A nanobody against aldoketomutase, one mutation at a time

Let's begin with a tryptophan. It sits in a loop of aldoketomutase from a Poribacteria bacterium, beside a proline and among phenylalanines and acidic side chains. This mixed surface is the site our nanobody faces.

The target sequence: MAVFLHTRVRVSDLDNSINWYCDHLGFKVKSRSDKSPAGNQIVHLELPGNAHTLELTYSPDYDLQVQEDLMHFAIGVPDLVEFCDVLEKAGLEIWPDEWRKQFTTGGMKMAFITDPDGYEVELLERKDAAGDQLDVLKES

The starting nanobody: QVQLQESGGGLVQAGGSLRLSCAASGSIRSFRSQTWYRQAPGKQREWVATMILEIFINYASSVEGRFTLSRDNAKNTVYLQMNSLKPEDTAVYYCNLRQRGVKYWGQGTQVTVSS

Structure prediction before any mutation:
């Protein structure tokens, strides 16, 4: 039986990225390491109730280039309009444009934000995930 | 730099159909969203429809069921099929494509629906 342990991304400024994910998306630092033979700094961020981690890697001698192809990861939130309102007030650009109108006219609720390096994060509404799945994960 | 060219507008009788095209000067595969807006004289620009990641399509309630968004990646073109047109659909229609962090606009195409 296989387990999906983490997704790794390189970042250009480790503390900036840690703060971005922790402040806006509710991640917490699970572990931090600077003992790589190549001098890389590694942080695992965890989202409470999830075993999978986001691994941030800073490489001081690496010129980071984030791909323009459609690759992203998704975060489910219980109230997408409320969540996006908070993010917009914190200064983040929410796309697509007119997301408020699209969500209130019966359209599909889906939004995106962009992290400090250009990695895209999809936000989806999952009303059932707020209590039941988090409670199950906390019990394990 | 990507340039957008709308076409397919014109004069049509109520109940008729038009297909608007938005042709891009380069590949549209990396675009995150494709949106149509419209603006009637003396009114604010109105959101009409958006396609997100070639998967999710949202329509304004005033056009849902009558308009259909689609795209052709080989031709780098986005389409808005407009059926059962009404006089209140009269406006200049604008295509907007969004790549990461950058938005592109067309010049607009006039749609006039006579009663």
């Amino acid at each position: 039986m296989a387990v999906f342990l983490h997704t790794r991304v390189r970042v250009s400024d480790l503390d900036n990225s840690i703060n971005w994910y922790c402040d806006h998306l509710g991640f917490k630092v699970k572990s931090r390491s600077d003992k790589s033979p190549a001098g890389n700094q590694i942080v695992h961020l965890e989202l409470p109730g999830n075993a999978h981690t986001l691994e941030l890697t800073y490489s001081p001698d690496y010129d980071l280039q984030v791909q323009e192809d459609l690759m992203h990861f998704a975060i489910g939130v219980p109230d997408l309009v409320e969540f996006c309102d908070v993010l917009e007030k914190a200064g983040l650009e929410i796309w697509p444009d007119e997301w408020r109108k699209q969500f209130t006219t019966g359209g599909m609720k889906m939004a995106f934000i962009t992290d400090p390096d250009g990695y895209e994060v999809e936000l989806l509404e999952r009303k059932d995930a707020a209590g039941d799945q988090l409670d199950v994960l906390k019990e394990s | 730099q990507v340039q957008l060219q709308e076409s397919g507008g014109g004069l049509v009788q109520a109940g008729g159909s038009l297909r608007l095209s938005c042709a891009a000067s380069g590949s549209i595969r990396s675009f995150r969203s494709q949106t149509w807006y419209r603006q009637a004289p003396g009114k604010q620009r109105e959101w009409v429809a958006t396609m997100i990641l070639e998967i999710f399509i949202n329509y304004a309630s005033s056009v849902e069921g009558r308009f259909t968004l689609s795209r052709d990646n080989a031709k780098n073109t986005v389409y808005l099929q407009m059926n059962s047109l009404k006089p209140e659909d009269t406006a200049v229609y604008y295509c907007n494509l969004r790549q990461r962090g950058v938005k592109y606009w067309g010049q607009g195409t006039q749609v006039t629906v006579s009663s």

All structures and effects on binding here are computational predictions, not measurements. Numbering runs sequentially along each chain, without an antibody scheme.

Our tryptophan is the target's Trp95. At the start, the binder's Arg32 and Arg98 both lie against it while forming salt bridges with nearby acids, and CDR2 meets the target's Leu70, Pro96, Met110 and Phe112. Each step mutates the best design so far, which we call the reference, and is compared with it.

1. We start in CDR2 with N58F. The asparagine hydrogen-bonds to the target's Gln102 and the backbone of Met108, and rests against Gly107. The modelled interface improves, and this design becomes the reference. The new ring lies against the target's Phe103 and Thr104, while the binder's Tyr37 gains a hydrogen bond to Glu98. Aromatic packing seems to be worth more here than the polar bonds it replaces.

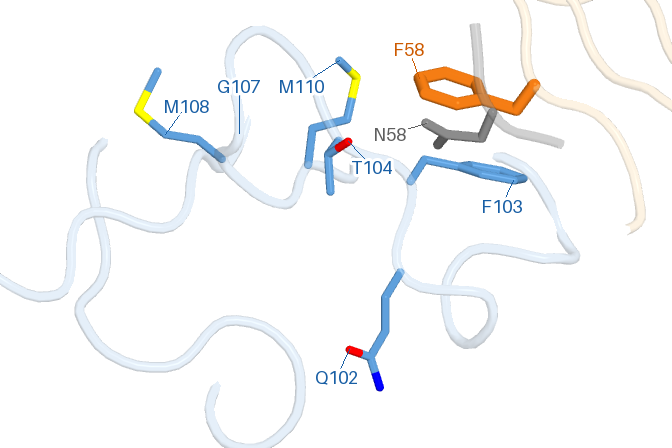
N58F near the target's Gln102, Phe103 and Thr104, with the old side chain in gray, the new one in orange and target residues in blue. Dashes in these pictures mark polar contacts in a single prediction; a bond that most other predictions lack is treated as absent in the text.

2. L53Q changes a CDR2 leucine that touches the target's Leu70 and Phe112. The predicted effect is negative. Glutamine keeps Phe112 and hydrogen-bonds to the target's Glu120, but gives up Leu70, and the binder's Arg32 and Arg100 lose bonds to the backbone of Glu68 and Gln67, respectively. The new bond probably cannot repay a looser hold on that loop.

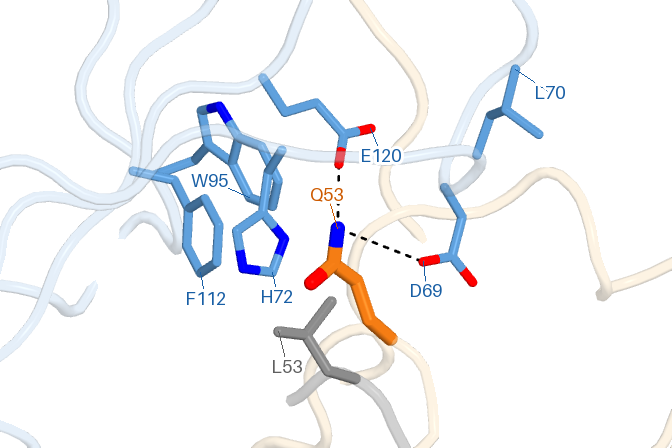
L53Q with the target's Leu70, Phe112 and Glu120.

3. Over in CDR3, R100W replaces an arginine that hydrogen-bonds to the target's backbone at Val66 and Gln67 and leans on Glu68. The modelled interface deteriorates sharply. The nanobody can no longer be placed reliably, so we have no new contacts to read. A rigid indole presumably cannot reproduce arginine's reach or its charge beside an acidic loop.

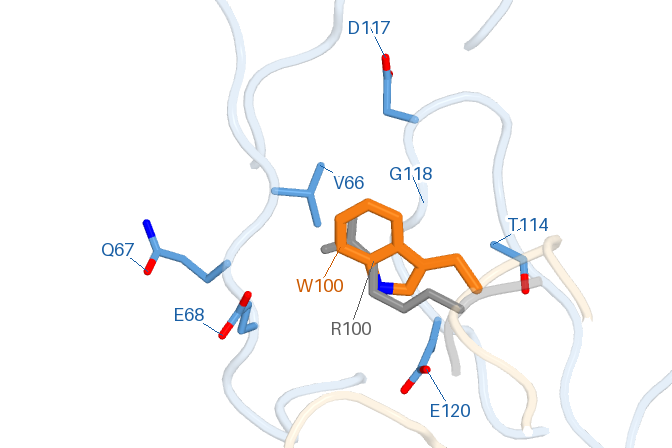
R100W with the target's Val66, Gln67 and Glu68.

4. L53G removes the CDR2 side chain that meets the target's Leu70 and Phe112. This is predicted to diminish binding. Glycine makes no lasting contact, and although the binder's Arg32 gains a salt bridge to Asp69, its Arg98 loses the one to Asp97. Lost nonpolar packing is the likely cost.

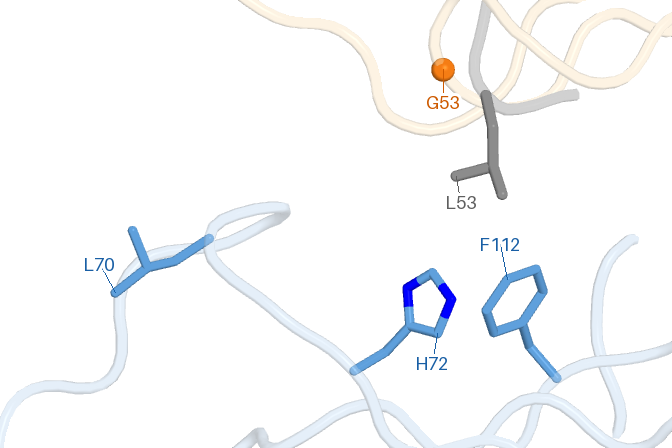
L53G with the target's Leu70, His72 and Phe112.

5. G101R puts a long, charged side chain on a CDR3 glycine that has no stable partner. The effect is predicted to be negative. Arginine reaches the target's Thr114, but the nanobody shifts, gaining some contacts while its Arg32 stops packing against Glu120 and its Tyr37 against Glu98. Making room for the arginine may disturb the fit elsewhere.

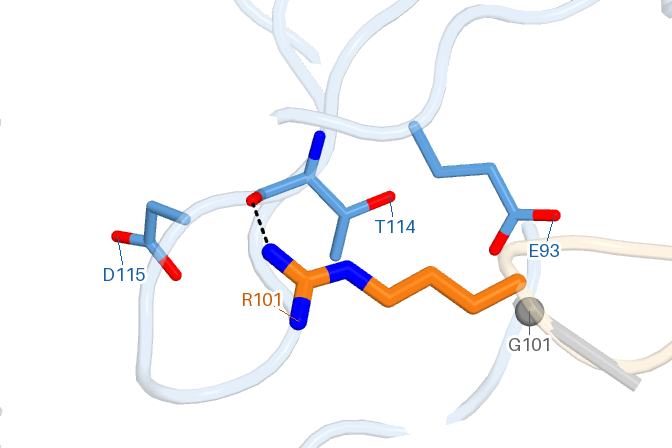
G101R with the target's Glu93, Thr114 and Asp115.

6. Back in CDR2, I52S alters an isoleucine nestled among the target's Pro96, Phe103 and Phe112. The mutation is predicted to diminish binding greatly, and no dependable arrangement of the complex emerges. Serine is small and polar, so it probably leaves this hydrophobic patch uncovered.

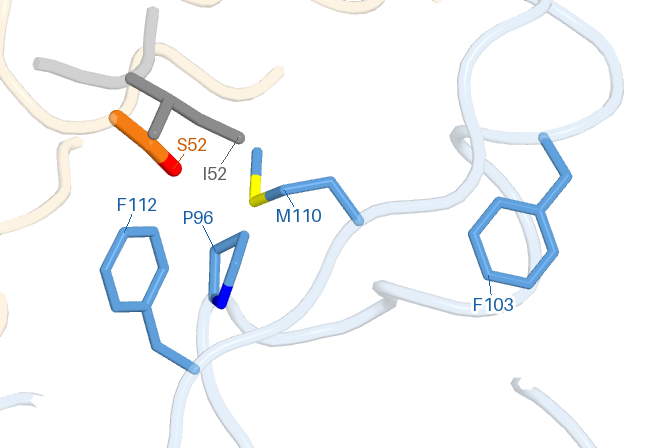
I52S with the target's Pro96, Phe103 and Phe112.

7. Q99T shortens a CDR3 glutamine that only grazes the target's Glu68. The modelled interface deteriorates. Threonine grazes the same residue, so the local contacts do not explain the result. Farther away, the binder's Trp47 trades Lys101 for Gln102 and its Leu53 leaves Leu70, hinting at an indirect effect.

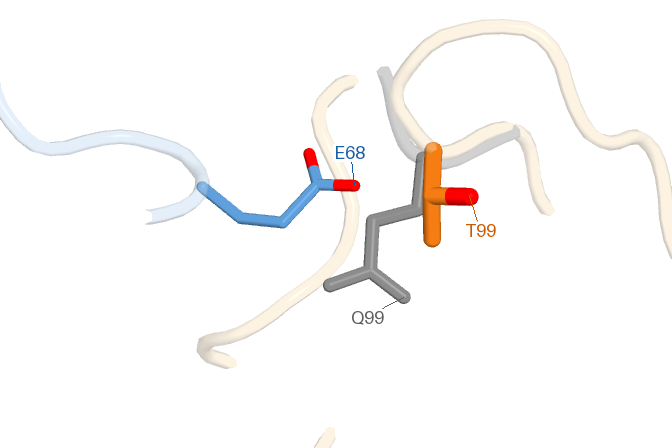
Q99T with the target's Glu68.

8. Now consider T35K in CDR1, where threonine just brushes the target's Glu98. The predicted effect is strongly negative, with no trustworthy placement of the binder. A lysine near an acid sounds attractive, but this position may lack room for so long a side chain.

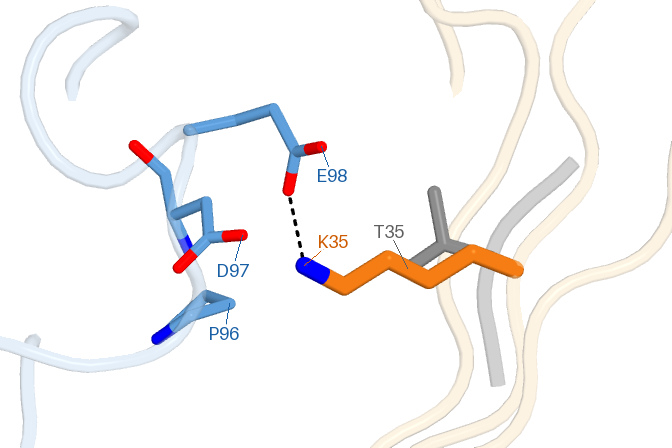
T35K with the target's Pro96, Asp97 and Glu98.

9. I52R swaps the CDR2 isoleucine lying on the target's Pro96, Phe103 and Phe112 for arginine. The modelled interface deteriorates severely, and the binding geometry becomes uncertain. Taken with serine, this suggests that the patch needs a nonpolar partner, and that bulk alone will not do.

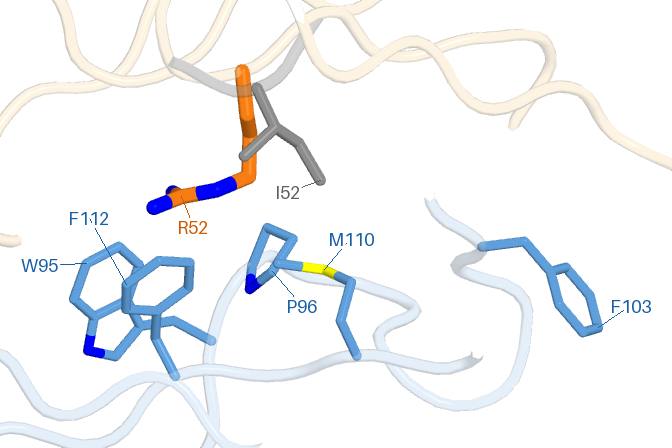
I52R with the target's Trp95, Pro96, Phe103 and Phe112.

10. T35A trims the CDR1 threonine at the fringe of the target's Glu98. It is predicted to diminish binding. Alanine holds no steady contact, and despite gains elsewhere, the binder's Tyr37 loses its packing with Glu98 and its Leu53 with Leu70. Threonine may help position its neighbours while touching little itself.

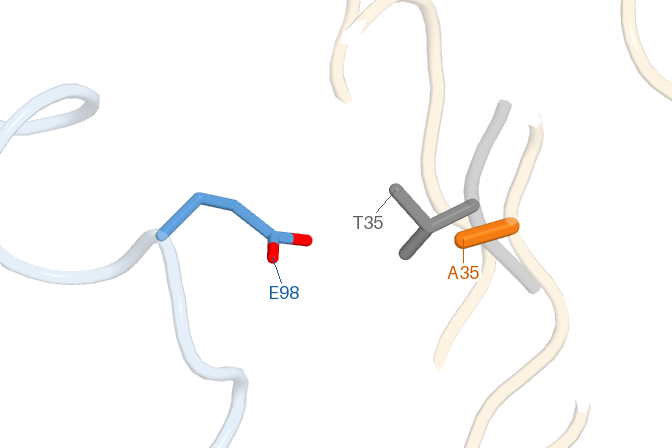
T35A with the target's Glu98.

11. R98H replaces a CDR3 arginine that forms salt bridges with the target's Glu93 and Asp97 and lies against Trp95. The mutation is predicted to boost binding, and it joins N58F in the reference. Histidine hydrogen-bonds to Glu93 and fits against Glu93, Trp95, Pro96 and Asp97. The binder's Ser33 now meets Pro96 and its Arg32 forms a salt bridge with Asp69, although its Leu53 leaves Leu70 and the bonds to the target's backbone at Gln67 and Glu68 disappear. A compact ring apparently lets the tryptophan's loop sit more snugly, outweighing the lost salt bridges.

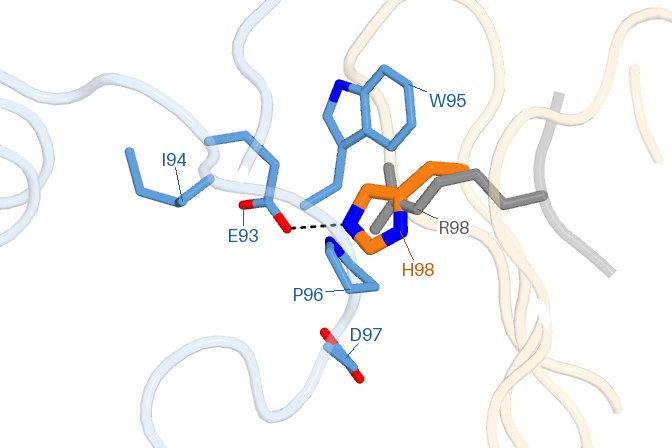
R98H with the target's Glu93, Trp95, Pro96 and Asp97.

12. T35V changes the CDR1 threonine, which in this reference rests on the target's Asp97. The modelled interface deteriorates. Valine scarcely reaches Asp97, the binder's Tyr37 stops packing there, and its His98 loses the hydrogen bond to Glu93. Valine is close to threonine in shape, so the hydroxyl probably matters beside this acidic stretch.

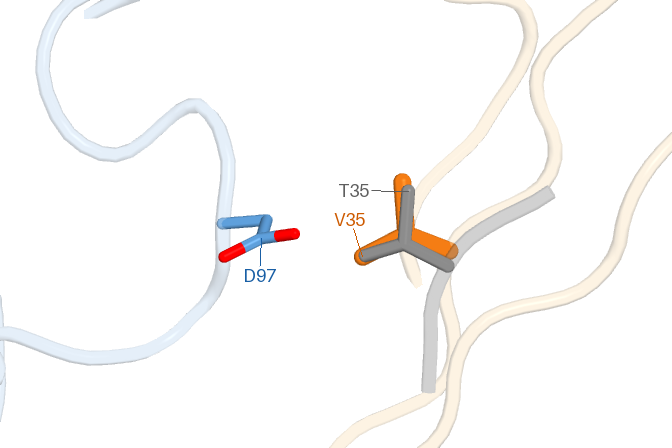
T35V with the target's Asp97.

13. L53Q returns on the newer reference, where the CDR2 leucine touches the target's Trp95 and Phe112. The predicted effect is about neutral, and the reference keeps leucine. Glutamine retains only Phe112, while the binder's Gln99 loses a hydrogen bond to Glu68. Why the difference from step 2? Perhaps because there is no longer a Leu70 contact to lose.

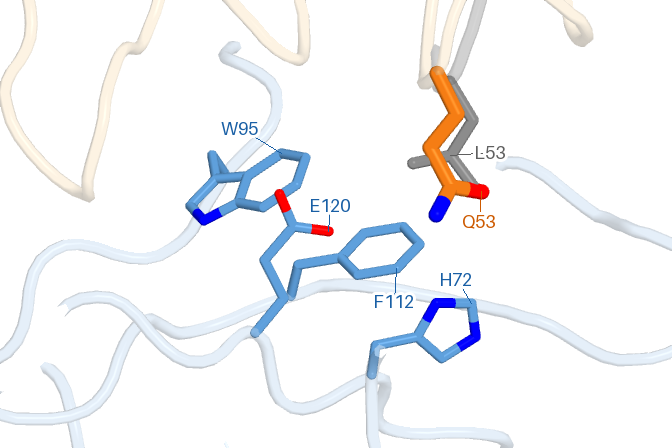
L53Q with the target's Trp95, Phe112 and Glu120.

14. K103N takes away a CDR3 lysine that forms salt bridges with the target's Glu93 and Asp97. This is predicted to diminish binding substantially. Asparagine manages only a hydrogen bond to Glu93, and the binder's Thr35, Tyr37 and Leu53 also lose contacts. The long, positive side chain probably anchors CDR3 to these acids, perhaps especially now that Arg98 is gone.

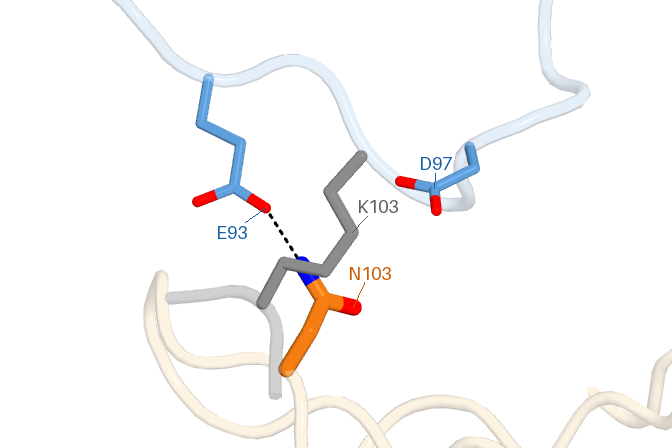
K103N with the target's Glu93 and Asp97.

15. F56P exchanges a CDR2 phenylalanine that covers the target's Thr105 and Met110. The predicted effect is heavily negative. Proline keeps Met110 but not Thr105, and the binder's Thr50 comes away from Phe103. Both the smaller surface and proline's constraint on the loop backbone could contribute.

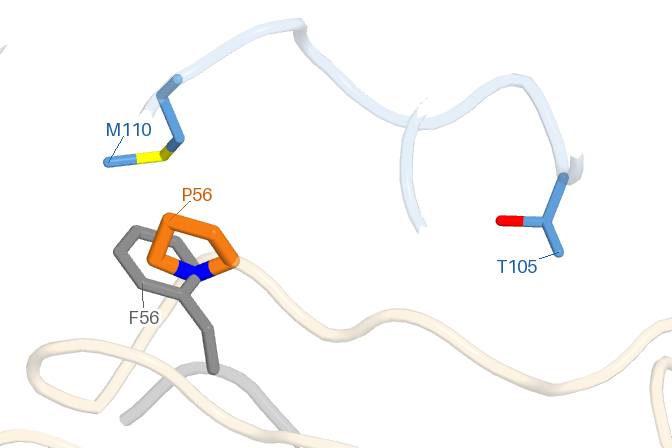
F56P with the target's Thr105 and Met110.

16. I52R comes up again, with the CDR2 isoleucine now against the target's Pro96 and Phe103. The modelled interface deteriorates drastically, again leaving no convincing complex. Burying a charge in this patch appears costly in either background.

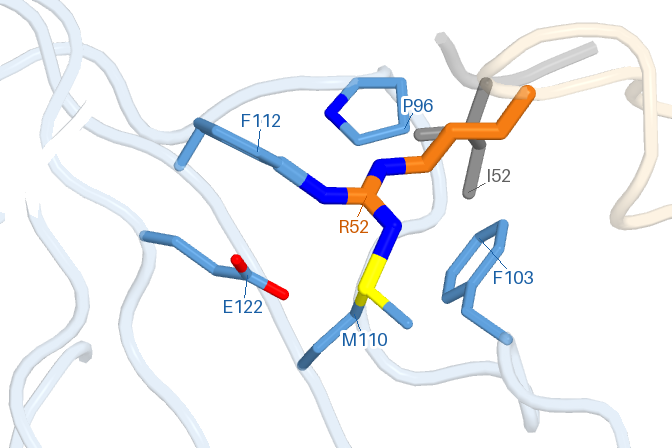
I52R with the target's Pro96, Phe103, Met110 and Phe112.

17. F58I gives us a branched side chain in place of the CDR2 ring that now meets the target's Phe103 and Met110. It is predicted to diminish binding by a wide margin. Isoleucine touches the target's Gln102 and Gly107 instead, much as the original asparagine does, and the binder's Ser33, Thr35 and Tyr37 lose contacts with Pro96 or Asp97. Hydrophobicity alone seems insufficient without the ring's reach and flat face.

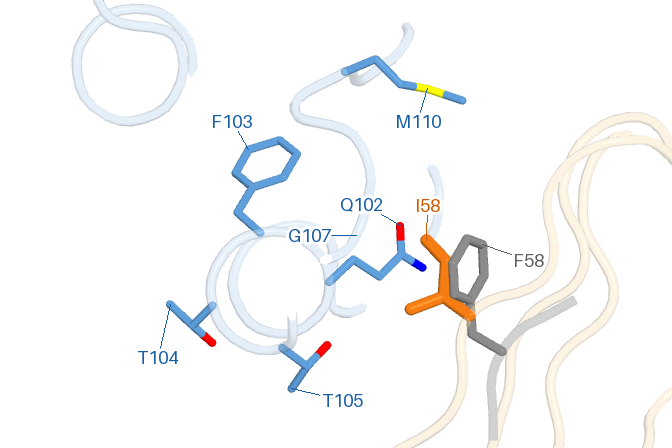
F58I with the target's Gln102, Phe103, Gly107 and Met110.

The best design overall is N58F/R98H, from step 11. Its modelled interface improves greatly on the starting one, though confidence in that interface is only moderate.

Its sequence: QVQLQESGGGLVQAGGSLRLSCAASGSIRSFRSQTWYRQAPGKQREWVATMILEIFIFYASSVEGRFTLSRDNAKNTVYLQMNSLKPEDTAVYYCNLHQRGVKYWGQGTQVTVSS

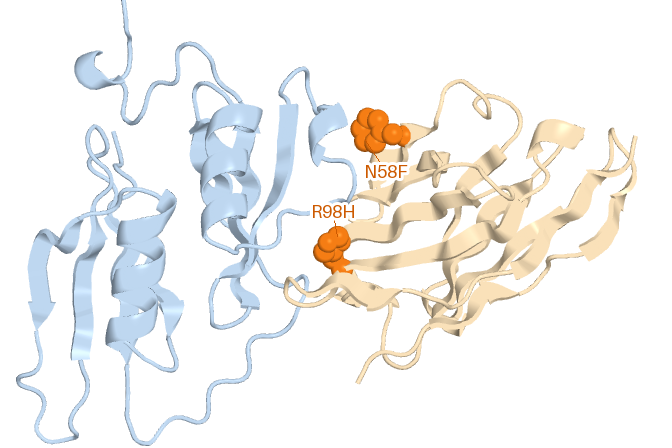
The whole final complex, with the target in pale blue, the binder in pale orange and the N58F/R98H side chains as orange spheres.

So what does this target want from a binder? Over its nonpolar patch of Pro96, Phe103, Met110 and Phe112, the predictions favor a hydrophobic CDR2, with isoleucine at 52 and phenylalanines at 56 and 58. Leucine suits binder position 53, although glutamine does about as well once His98 is present.

Along the target's stretch from Glu93 to Glu98, they favor a compact, hydrogen-bonding ring at binder position 98, a positive lysine at 103 and a small, polar threonine at 35. The binder's Arg100 holds the loop around the target's Glu68. Its Arg32, Tyr37 and Trp47 also carry contacts, but no step tests them.

The predictions argue against polar or charged residues at binder position 52, proline at 56, isoleucine at 58, tryptophan at 100 and loss of the charge at 103. They also favor keeping the binder's Thr35, Gln99 and Gly101, so a position with little direct contact should not be assumed free to change.